# Designing a minibinder against the conjugal transfer protein TraI

The starting design was a 93-residue minibinder that laid two helices across a largely helical face of TraI, a conjugal transfer protein from Alphaproteobacteria, while a third helix touched the edge. All structures and outcomes here are computed predictions, plausible but untested by experiment.

Target sequence: MRKMALFLSSAIVVTAAGGPTRAASVSTGKVVIEEGQHVRLPTSSPFPPSARSGTLVPVPQPPQPGADQVDGADPTLANPINKPVTGASTLDEVVGGEAPPSLEALENTRPNDEPDDDLKPGRSTQLREAAYIYGAQGGLAARAFAINEMLRRHEETLDATYDFRSIVLPIGSGQTLMQPPIVTEAQMAFALNDTGQVAHETECVFEITREAQLTSAPPDWRTYLVRTWGKPHHPVAAALPRTKAEVSHWNQWVAEGWADGEKQATEIFLSDLSRLQRDITGMARYRVLLNAGRVEEPRVVFEHQDAVGGGDTLHLNDRTIRIASQPGLQGHVRRGSDYGYPEHCR

Starting binder: DDDDDEDDEDEKEKDEDDEERILEKMVKKMRKAFKLLKKVFKGDDDKDEKGEDKDKVLKMLNKLEKIFEHGDGDLDKFFKALEKMDDDDDDDD

Predicted starting complex, target first:
């Protein structure tokens, strides 16, 4: 019947019944893995980069060593002493060191007996600025440290709660993982035509705000929530209080800075938590929509190379893994799924 | 499969640790959402039950995301949103 014609066009493929060995081109409803056949299929990025988000209030940075050469840099944009952890930092590493100075320690800061700066007119302004910055860095450091201690107390619970391992998608049998896209749900949209005779109303809008990415490890809540802290930079001796009146003002201005530093640490924590929540719920939403047939599966391509040897190394089973197409949202439910729309979108 | 008892329930309310209070509330809500999410993943046999579990998970994820829509810069709004979500979750009953 059609066997000979098929054999002609794909003849070599059918003969051994063993056509090309499938490397991993399997659709499981989660990830489509295509064996080394190349599909040239760029999807244009469906969305612009997000340009906004919560705004963190910058912590004022004191002069660093050599800070007299800080060149008109905006102090509110100075290098913050409160940095997110990167990669493998652990809470034990962040918390196990020396605790930051107390508010009282900052208030009791006094010049050495060998000051090398003269006092000038404008003394009150210099004192205020130094006290406030010193206090703000102290308050930020102290609160960030307390937050890290709190996170350490909850570490096992957080590991169990923010289970990114159950969300990421394994790629084949190697170590490569795929972070799912982040899908957000937006509020109702409403539009009228030019005459006001027709209204269009949409209760739910789903949007992919971040594309799928390859990774070697699942995301970790620690990289979202844990931040290192630096010691407040000690003011120069000329900016420290010397008289009883100056000490009274110093204590007040340090305390004011301290309160603002603590508030900044709290705001940073909320912003970090918000980002963690949006990312994990967005990835989880993708996984649910994928299960429901409302998003496309991610597709990857494996490109294998022959063994490569040279000198004292040998590379066997060398491969390149590439995302061939990013998933898109579908207007139609895939055939065979009974899932329509979420109840709150009907 | 015990009770989860991160309940160190002697929570005499430690107001001085607003971050801890927020985190504890979020953890409880996230655990509930993830238990159901994992049930959705296990329901790979054909019994999908009309997508009821999927609907429930999507609703819970939407509520969790909405908590942060109004929380920028105001701690009281975060706590109010968390309290409102607690009331709604209890009605999930």
């Amino acid at each position: 019947m059609r066997k000979m014609a098929l054999f002609l066009s794909s003849a070599i493929v059918v003969t051994a019944a063993g056509g090309p060995t499938r490397a991993a081109s399997v659709s499981t409803g989660k990830v489509v893995i295509e064996e080394g056949q190349h599909v040239r299929l760029p999807t244009s990025s469906p969305f612009p980069p997000s340009a906004r988000s919560g705004t963190l209030v910058p912590v004022p940075q004191p002069p660093q060593p050599g800070a007299d050469q800080v060149d008109g840099a905006d102090p509110t944009l100075a290098n913050p002493i409160n940095k997110p952890v990167t990669g493998a930092s652990t809470l034990d590493e962040v918390v196990g060191g020396e605790a930051p100075p107390s508010l009282e320690a900052l208030e009791n800061t006094r010049p050495n007996d060998e000051p090398d700066d003269d006092l000038k007119p404008g003394r009150s302004t210099q004192l205020r600025e130094a006290a406030y910055i010193y206090g703000a860095q102290g308050g930020l450091a102290a609160r960030a440290f307390a937050i890290n201690e709190m996170l350490r107390r909850h570490e096992e619970t957080l590991d169990a709660t923010y289970d990114f391992r159950s969300i990421v998608l394994p790629i084949g049998s190697g170590q490569t993982l795929m972070q799912p896209p982040i899908v957000t749900e937006a509020q109702m949209a409403f539009a009228l035509n030019d005459t006001g005779q027709v209204a269009h109303e949409t209760e739910c809008v789903f949007e992919i705000t971040r594309e799928a990415q390859l990774t070697s490890a699942p995301p970790d809540w620690r990289t979202y929530l844990v931040r290192t802290w630096g010691k407040p930079h000690h003011p120069v001796a000329a900016a420290l209080p010397r008289t009883k009146a100056e000490v009274s003002h110093w204590n007040q201005w340090v305390a004011e800075g301290w309160a603002d530093g603590e508030k900044q640490a709290t705001e940073i924590f909320l912003s970090d938590l918000s980002r963690l929540q949006r990312d994990i719920t967005g990835m989880a939403r993708y996984r649910v929509l994928l299960n429901a047939g409302r998003v496309e599966e991610p597709r990857v391509v494996f490109e294998h190379q022959d063994a490569v040897g040279g000198g004292d190394t040998l590379h066997l089973n060398d491969r390149t893994i590439r995302i061939a197409s990013q998933p898109g949202l579908q207007g139609h439910v895939r055939r065979g799924s009974d899932y329509g729309y979420p109840e709150h979108c009907r | 499969d015990d009770d989860d008892d991160e309940d160190d329930e002697d929570e005499k309310e430690k107001d001085e640790d607003d971050e801890e209070r927020i985190l504890e509330k979020m953890v409880k809500k996230m655990r509930k959402a993830f238990k159901l999410l994992k049930k959705v993943f296990k329901g790979d046999d054909d019994k999908d039950e009309k997508g009821e579990d999927k609907d429930k998970v999507l609703k819970m994820l939407n509520k969790l995301e909405k908590i942060f829509e109004h929380g920028d810069g105001d701690l009281d709004k975060f706590f109010k949103a968390l309290e409102k979500m607690d009331d709604d979750d209890d009605d999930d009953d």

The binder's first helix ran from target Arg143 to Arg287, setting Leu23, Met30 and Phe34 against mostly nonpolar surface. Its second helix placed Leu58 and Leu61 along the target helix bearing Thr281, Arg285 and Val288. Each step below made substitutions in the incumbent, the best binder so far.

1. Ile22 to Tyr, Leu61 to Glu, Glu65 to Leu and Asp72 to Asn together underperformed badly in silico, leaving no reliable pose. Binder Leu61 had rested against target Thr281, Ala284 and Arg285, and Glu65 had formed a salt bridge with that arginine. Burying a charge while removing the bridge may explain the loss. The starting design stayed.

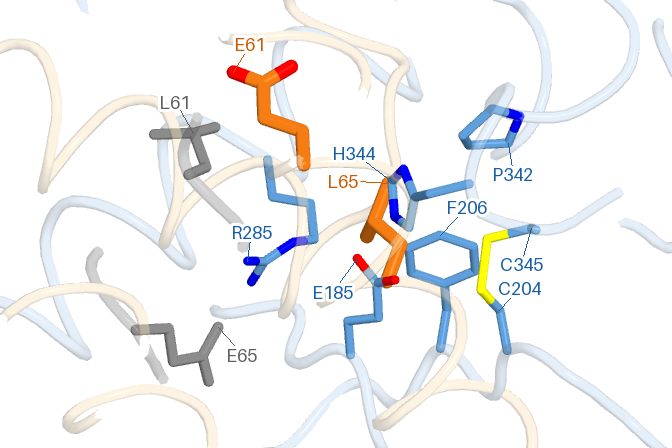
Leu61 to Glu and Glu65 to Leu are overlaid on the earlier pose near target Glu185 and Arg285, with old side chains gray, new ones orange and target residues blue. The close-ups each come from a single predicted structure, whose polar contacts are dashed; only those that persist from model to model count as bonds in the text.

2. With Phe41 to Glu, Lys54 to Ile, Phe68 to His and Phe78 to Met, predicted affinity increased. Binder Glu41 turned simple packing against target Arg287 into a salt bridge, and Ile54 offered a wholly nonpolar side chain to target Val288, Ala292 and Tyr339. His68 hydrogen-bonded to target Ser274, while Met78 kept the contact with target Leu270. No substitution could be credited alone, and all four entered the new incumbent.

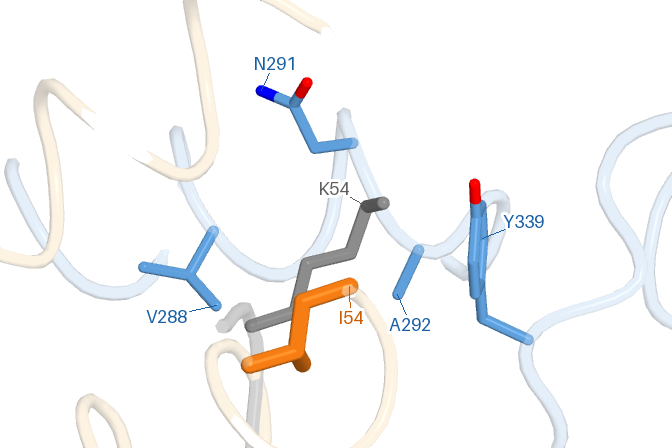
Lys54 to Ile is shown with target Val288, Asn291, Ala292 and Tyr339.

3. Glu20 to Trp, Met30 to Trp, Asp55 to Arg and Asp74 to Val left the modelled interaction about as strong, and were not kept. Binder Trp30 reached further, to target Ile167, Ile280 and Ala284, but Trp20 gave up a salt bridge to target Arg153 and a hydrogen bond to neighbouring His154. Gains and losses may have cancelled.

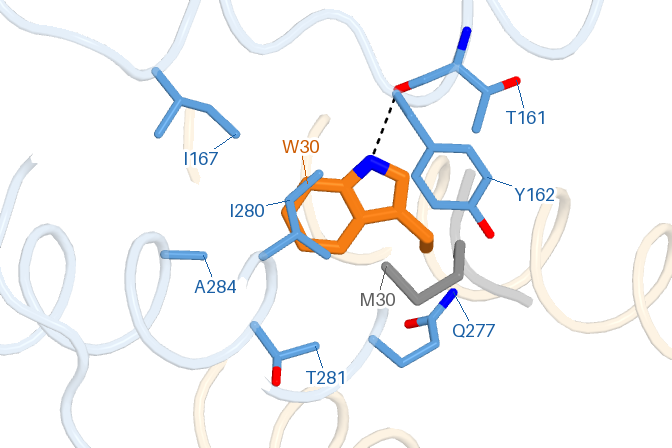
Met30 to Trp is shown among target Thr161, Tyr162, Ile167 and Ile280.

4. Glu24 to Ala, Arg31 to Met, Glu41 to Ala and Glu65 to Val gave what was expected to be a far weaker binder, with no dependable placement. The replaced residues had touched target His154 and Thr161 and paired with target Arg287 and Arg285. Leaving both arginines without their partners was a plausible cause. The incumbent stood.

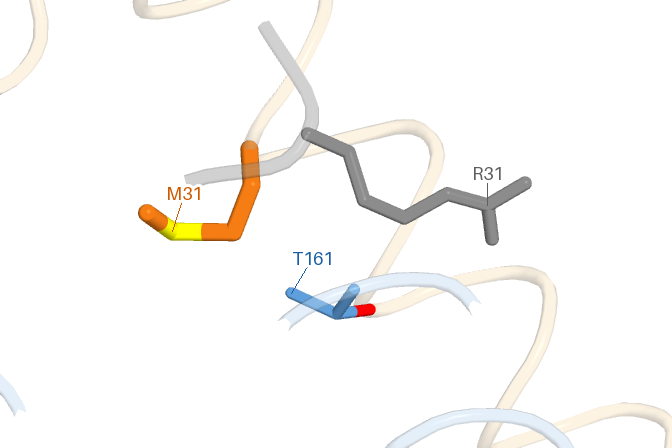
Arg31 to Met is overlaid on the earlier pose beside target Thr161.

5. After Leu61 to Gly and Glu65 to Pro, the modelled interaction got weaker, and the pair was discarded. Position 61 lost nearly all its packing, the bridge to target Arg285 vanished, and the binder shifted. Glycine and proline also tend to destabilize helices, which may have added to the cost.

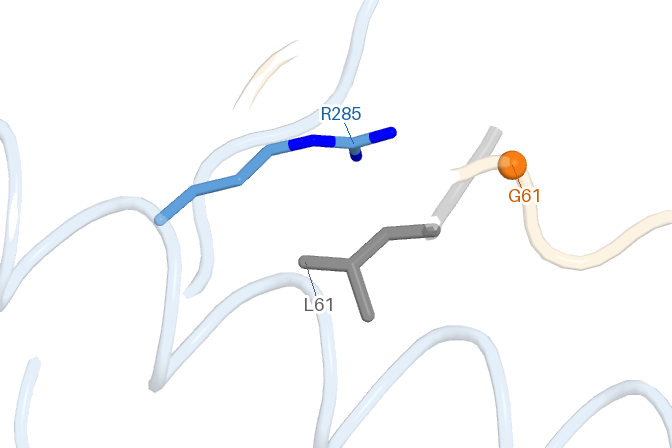
Leu61 to Gly is shown near target Arg285, with the old binder overlaid on the new pose.

6. Met30 to Gly and Asp55 to Glu made little difference to predicted affinity, so the incumbent remained. Binder Glu55 still lay near the like charge of target Glu343. Gly30 shed the packing against target Tyr162, Gln277 and Thr281, and the contacts did not explain why this was tolerated.

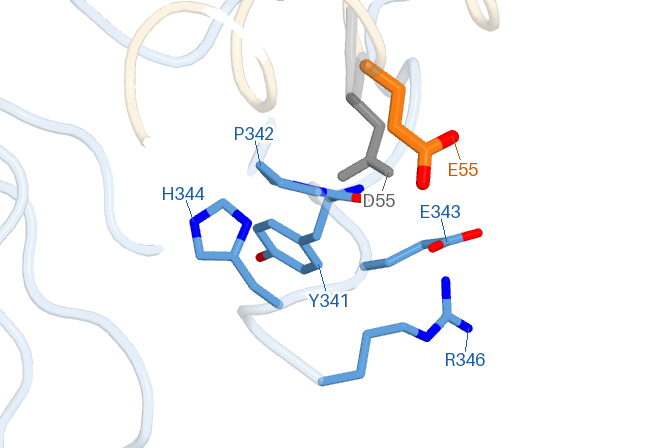
Asp55 to Glu is shown with target Tyr341, Pro342 and Glu343.

7. Val27 to Leu and Lys59 to Tyr roughly matched the incumbent in silico and were set aside. The longer Leu27 added contacts with target Thr157, Leu158 and Tyr162, but binder Leu23 lost its hold on Leu158, suggesting that packing was merely redistributed. Position 59 touched target His344 either way.

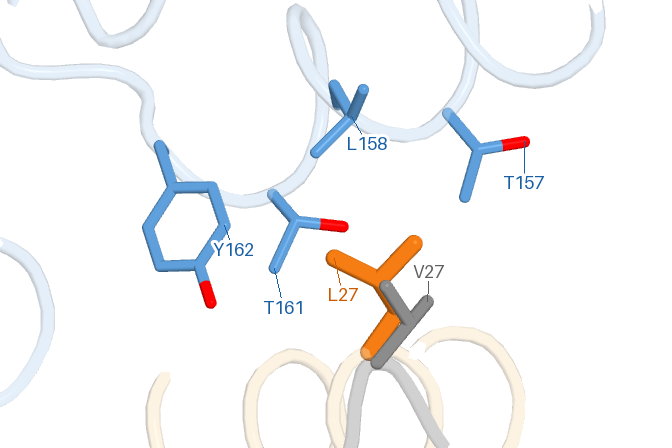
Val27 to Leu is shown with target Thr157, Leu158, Thr161 and Tyr162.

8. With Phe34 to Lys, Asp44 to Lys, Glu49 to Asp and His68 to Phe, predicted affinity held steady, and nothing was carried forward. Binder Lys34 left target Ile280 and Ala284 for a hydrogen bond to the backbone of target Ala160. Phe68 made the opposite trade, exchanging a hydrogen bond for wider packing. Positions 44 and 49 made no lasting contact.

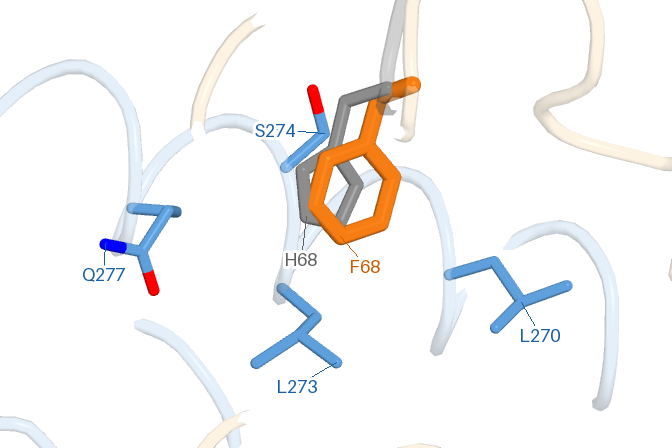
His68 to Phe is shown with target Leu273, Ser274 and Gln277.

9. Glu19 to Asp, Arg31 to Glu, Phe34 to Tyr and Leu64 to Phe sharply decreased predicted affinity and were rejected. The shorter Asp19 kept its bridge to target Arg143 but lost target Ile147, Thr266 and Phe269. Glu31 only grazed target Thr161, and Tyr34 left target Ile280 and Ala284. Bulky Phe64 reached target Tyr162 and Gln277, apparently displacing binder Met30. The cause could not be narrowed to one substitution.

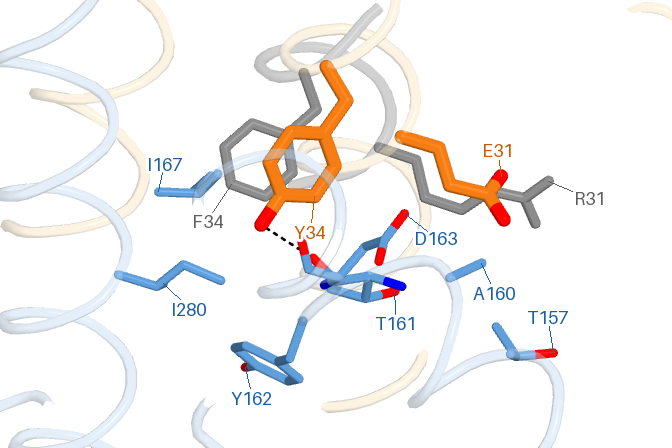
Phe34 to Tyr and Arg31 to Glu are shown near target Thr157, Thr161, Ile167 and Ile280.

10. Lys59 to Arg and His68 to Phe produced no clear change in the modelled interaction, and the incumbent stayed. Binder Arg59 still touched target His344, while Phe68 again swapped the hydrogen bond for packing along target Leu273, Ser274 and Gln277. His68 was therefore probably not the main source of the gain in step 2.

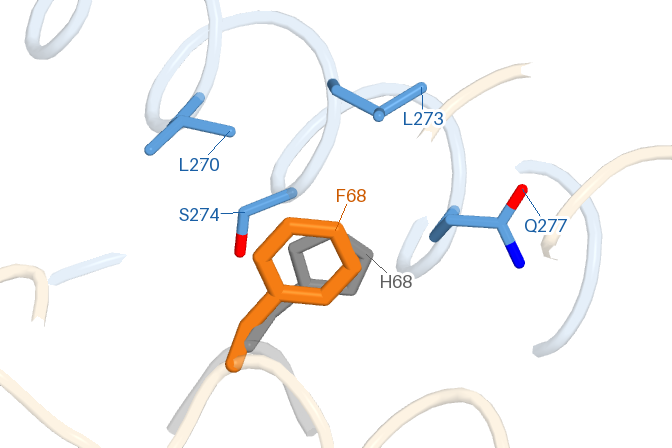
His68 to Phe is shown beside target Leu270, Leu273, Ser274 and Gln277.

11. The variant with Glu19 to Met and Gly73 to Met was expected to bind about equally well and was not adopted. Met19 kept the packing against target Ile147, Thr266 and Phe269, while binder Glu16 took over the bridge to target Arg143. Met73 settled against target Leu270 and Ser271. Read alongside step 9, this suggested that reach mattered more than charge at position 19.

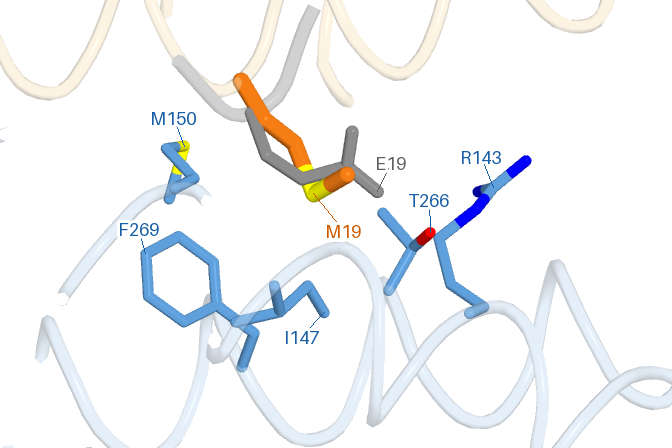
Glu19 to Met is shown with target Arg143, Ile147, Thr266 and Phe269.

12. Ile22 to Phe and Lys50 to Arg performed much like the incumbent in silico and did not replace it. Phe22 extended its packing to target Leu273, and Arg50 left target Tyr339 to hydrogen-bond with target Asn291. The new contacts brought no evident net benefit.

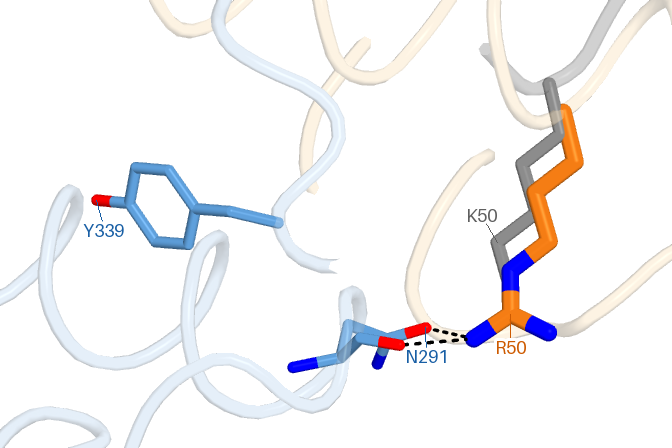
Lys50 to Arg is shown with target Asn291 and Tyr339.

13. Ile22 to Leu, Met26 to Leu, Lys47 to Met and Asp55 to Lys left predicted affinity essentially unchanged, and none was retained. Leu22 loosened against target Leu270 as Leu26 gained target Leu273. Lys55 removed the like-charge pairing with target Glu343, but as in step 3 no gain followed, so that repulsion was probably minor.

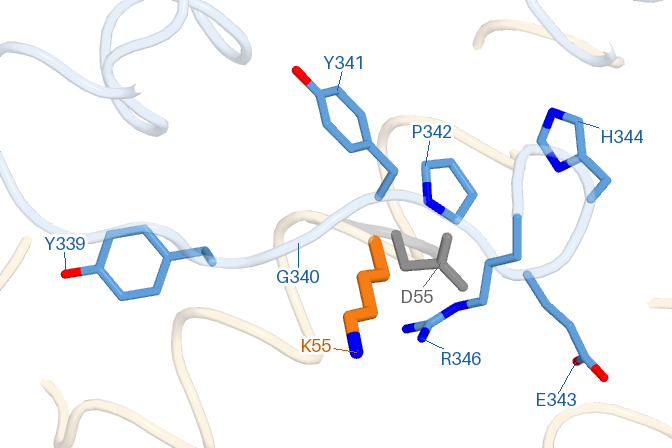
Asp55 to Lys is shown along target Gly340, Tyr341, Pro342 and Glu343.

14. Leu23 to Tyr and Met30 to Gln underperformed in silico and were dropped. Binder Leu23 had nestled against target Met150 and Leu158, whereas Tyr23 found no stable contact. The pose moved, and binder Glu19 lost target Ile147 and Thr266, although Gln30 hydrogen-bonded to target Thr161 and Gln277. Since position 30 had tolerated both tryptophan and glycine, the large, partly polar tyrosine was the likelier cause.

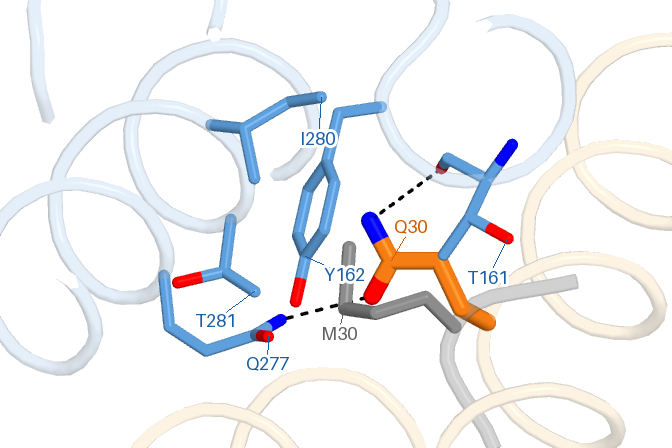
Met30 to Gln is shown with target Thr161, Tyr162 and Gln277.

15. With Phe34 to Met and Glu65 to Gln, the modelled interaction got stronger, and both were kept. Flexible Met34 lay against target Ile167 and Ile280, where phenylalanine had met Ile280 and Ala284. Gln65 replaced the salt bridge with hydrogen bonds to target Arg285 and the backbone of target Glu185. A neutral amide may suit a site flanked by opposite charges, though neither substitution was tested alone.

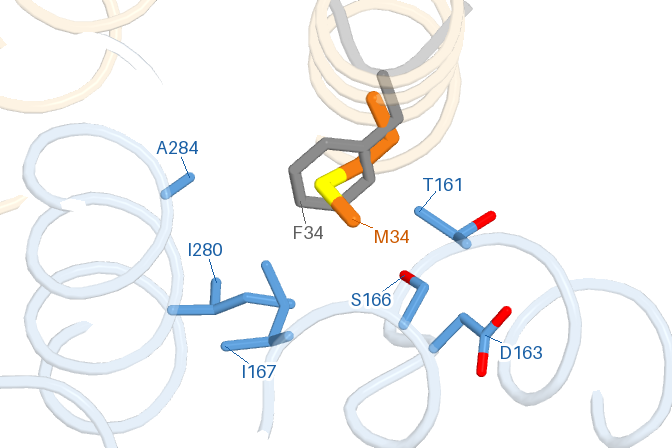
Phe34 to Met is shown with target Ile167, Ile280 and Ala284.

The best design overall combined the substitutions of steps 2 and 15, and was expected to be a stronger binder than the starting design.

Final binder: DDDDDEDDEDEKEKDEDDEERILEKMVKKMRKAMKLLKKVEKGDDDKDEKGEDIDKVLKMLNKLQKIHEHGDGDLDKMFKALEKMDDDDDDDD

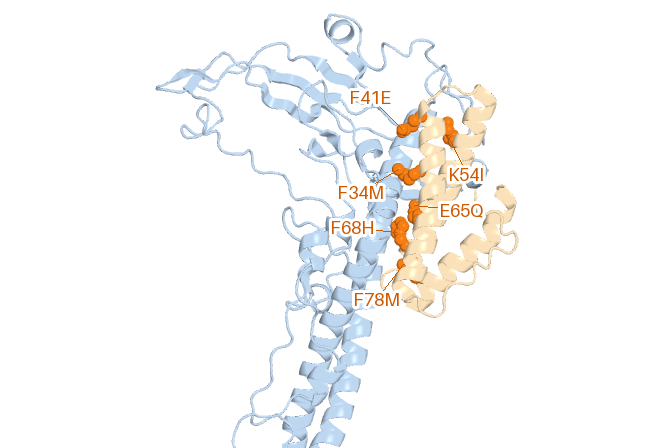
The final complex is shown with the target pale blue, the binder pale orange and the side chains that differ from the start as orange spheres.

Against this target, the predictions favored aliphatic packing bordered by well-matched polar groups. On the binder, that meant Leu23 against target Met150 and Leu158, Met34 against target Ile167 and Ile280, and Ile54, Leu58 and Leu61 along the target helix from Thr281 to Ala292. Around these, they favored a long side chain at position 19, an acid at 41 facing target Arg287, and a hydrogen-bonding residue at 65 facing target Arg285. Binder positions 30, 55, 59 and 68 tolerated alternatives. The predictions disfavored combinations that put tyrosine at 23, glutamate or glycine at 61, or a nonpolar residue at 65, and those that shortened Glu19 or replaced Arg31. Because substitutions always came in groups, each preference remained an inference.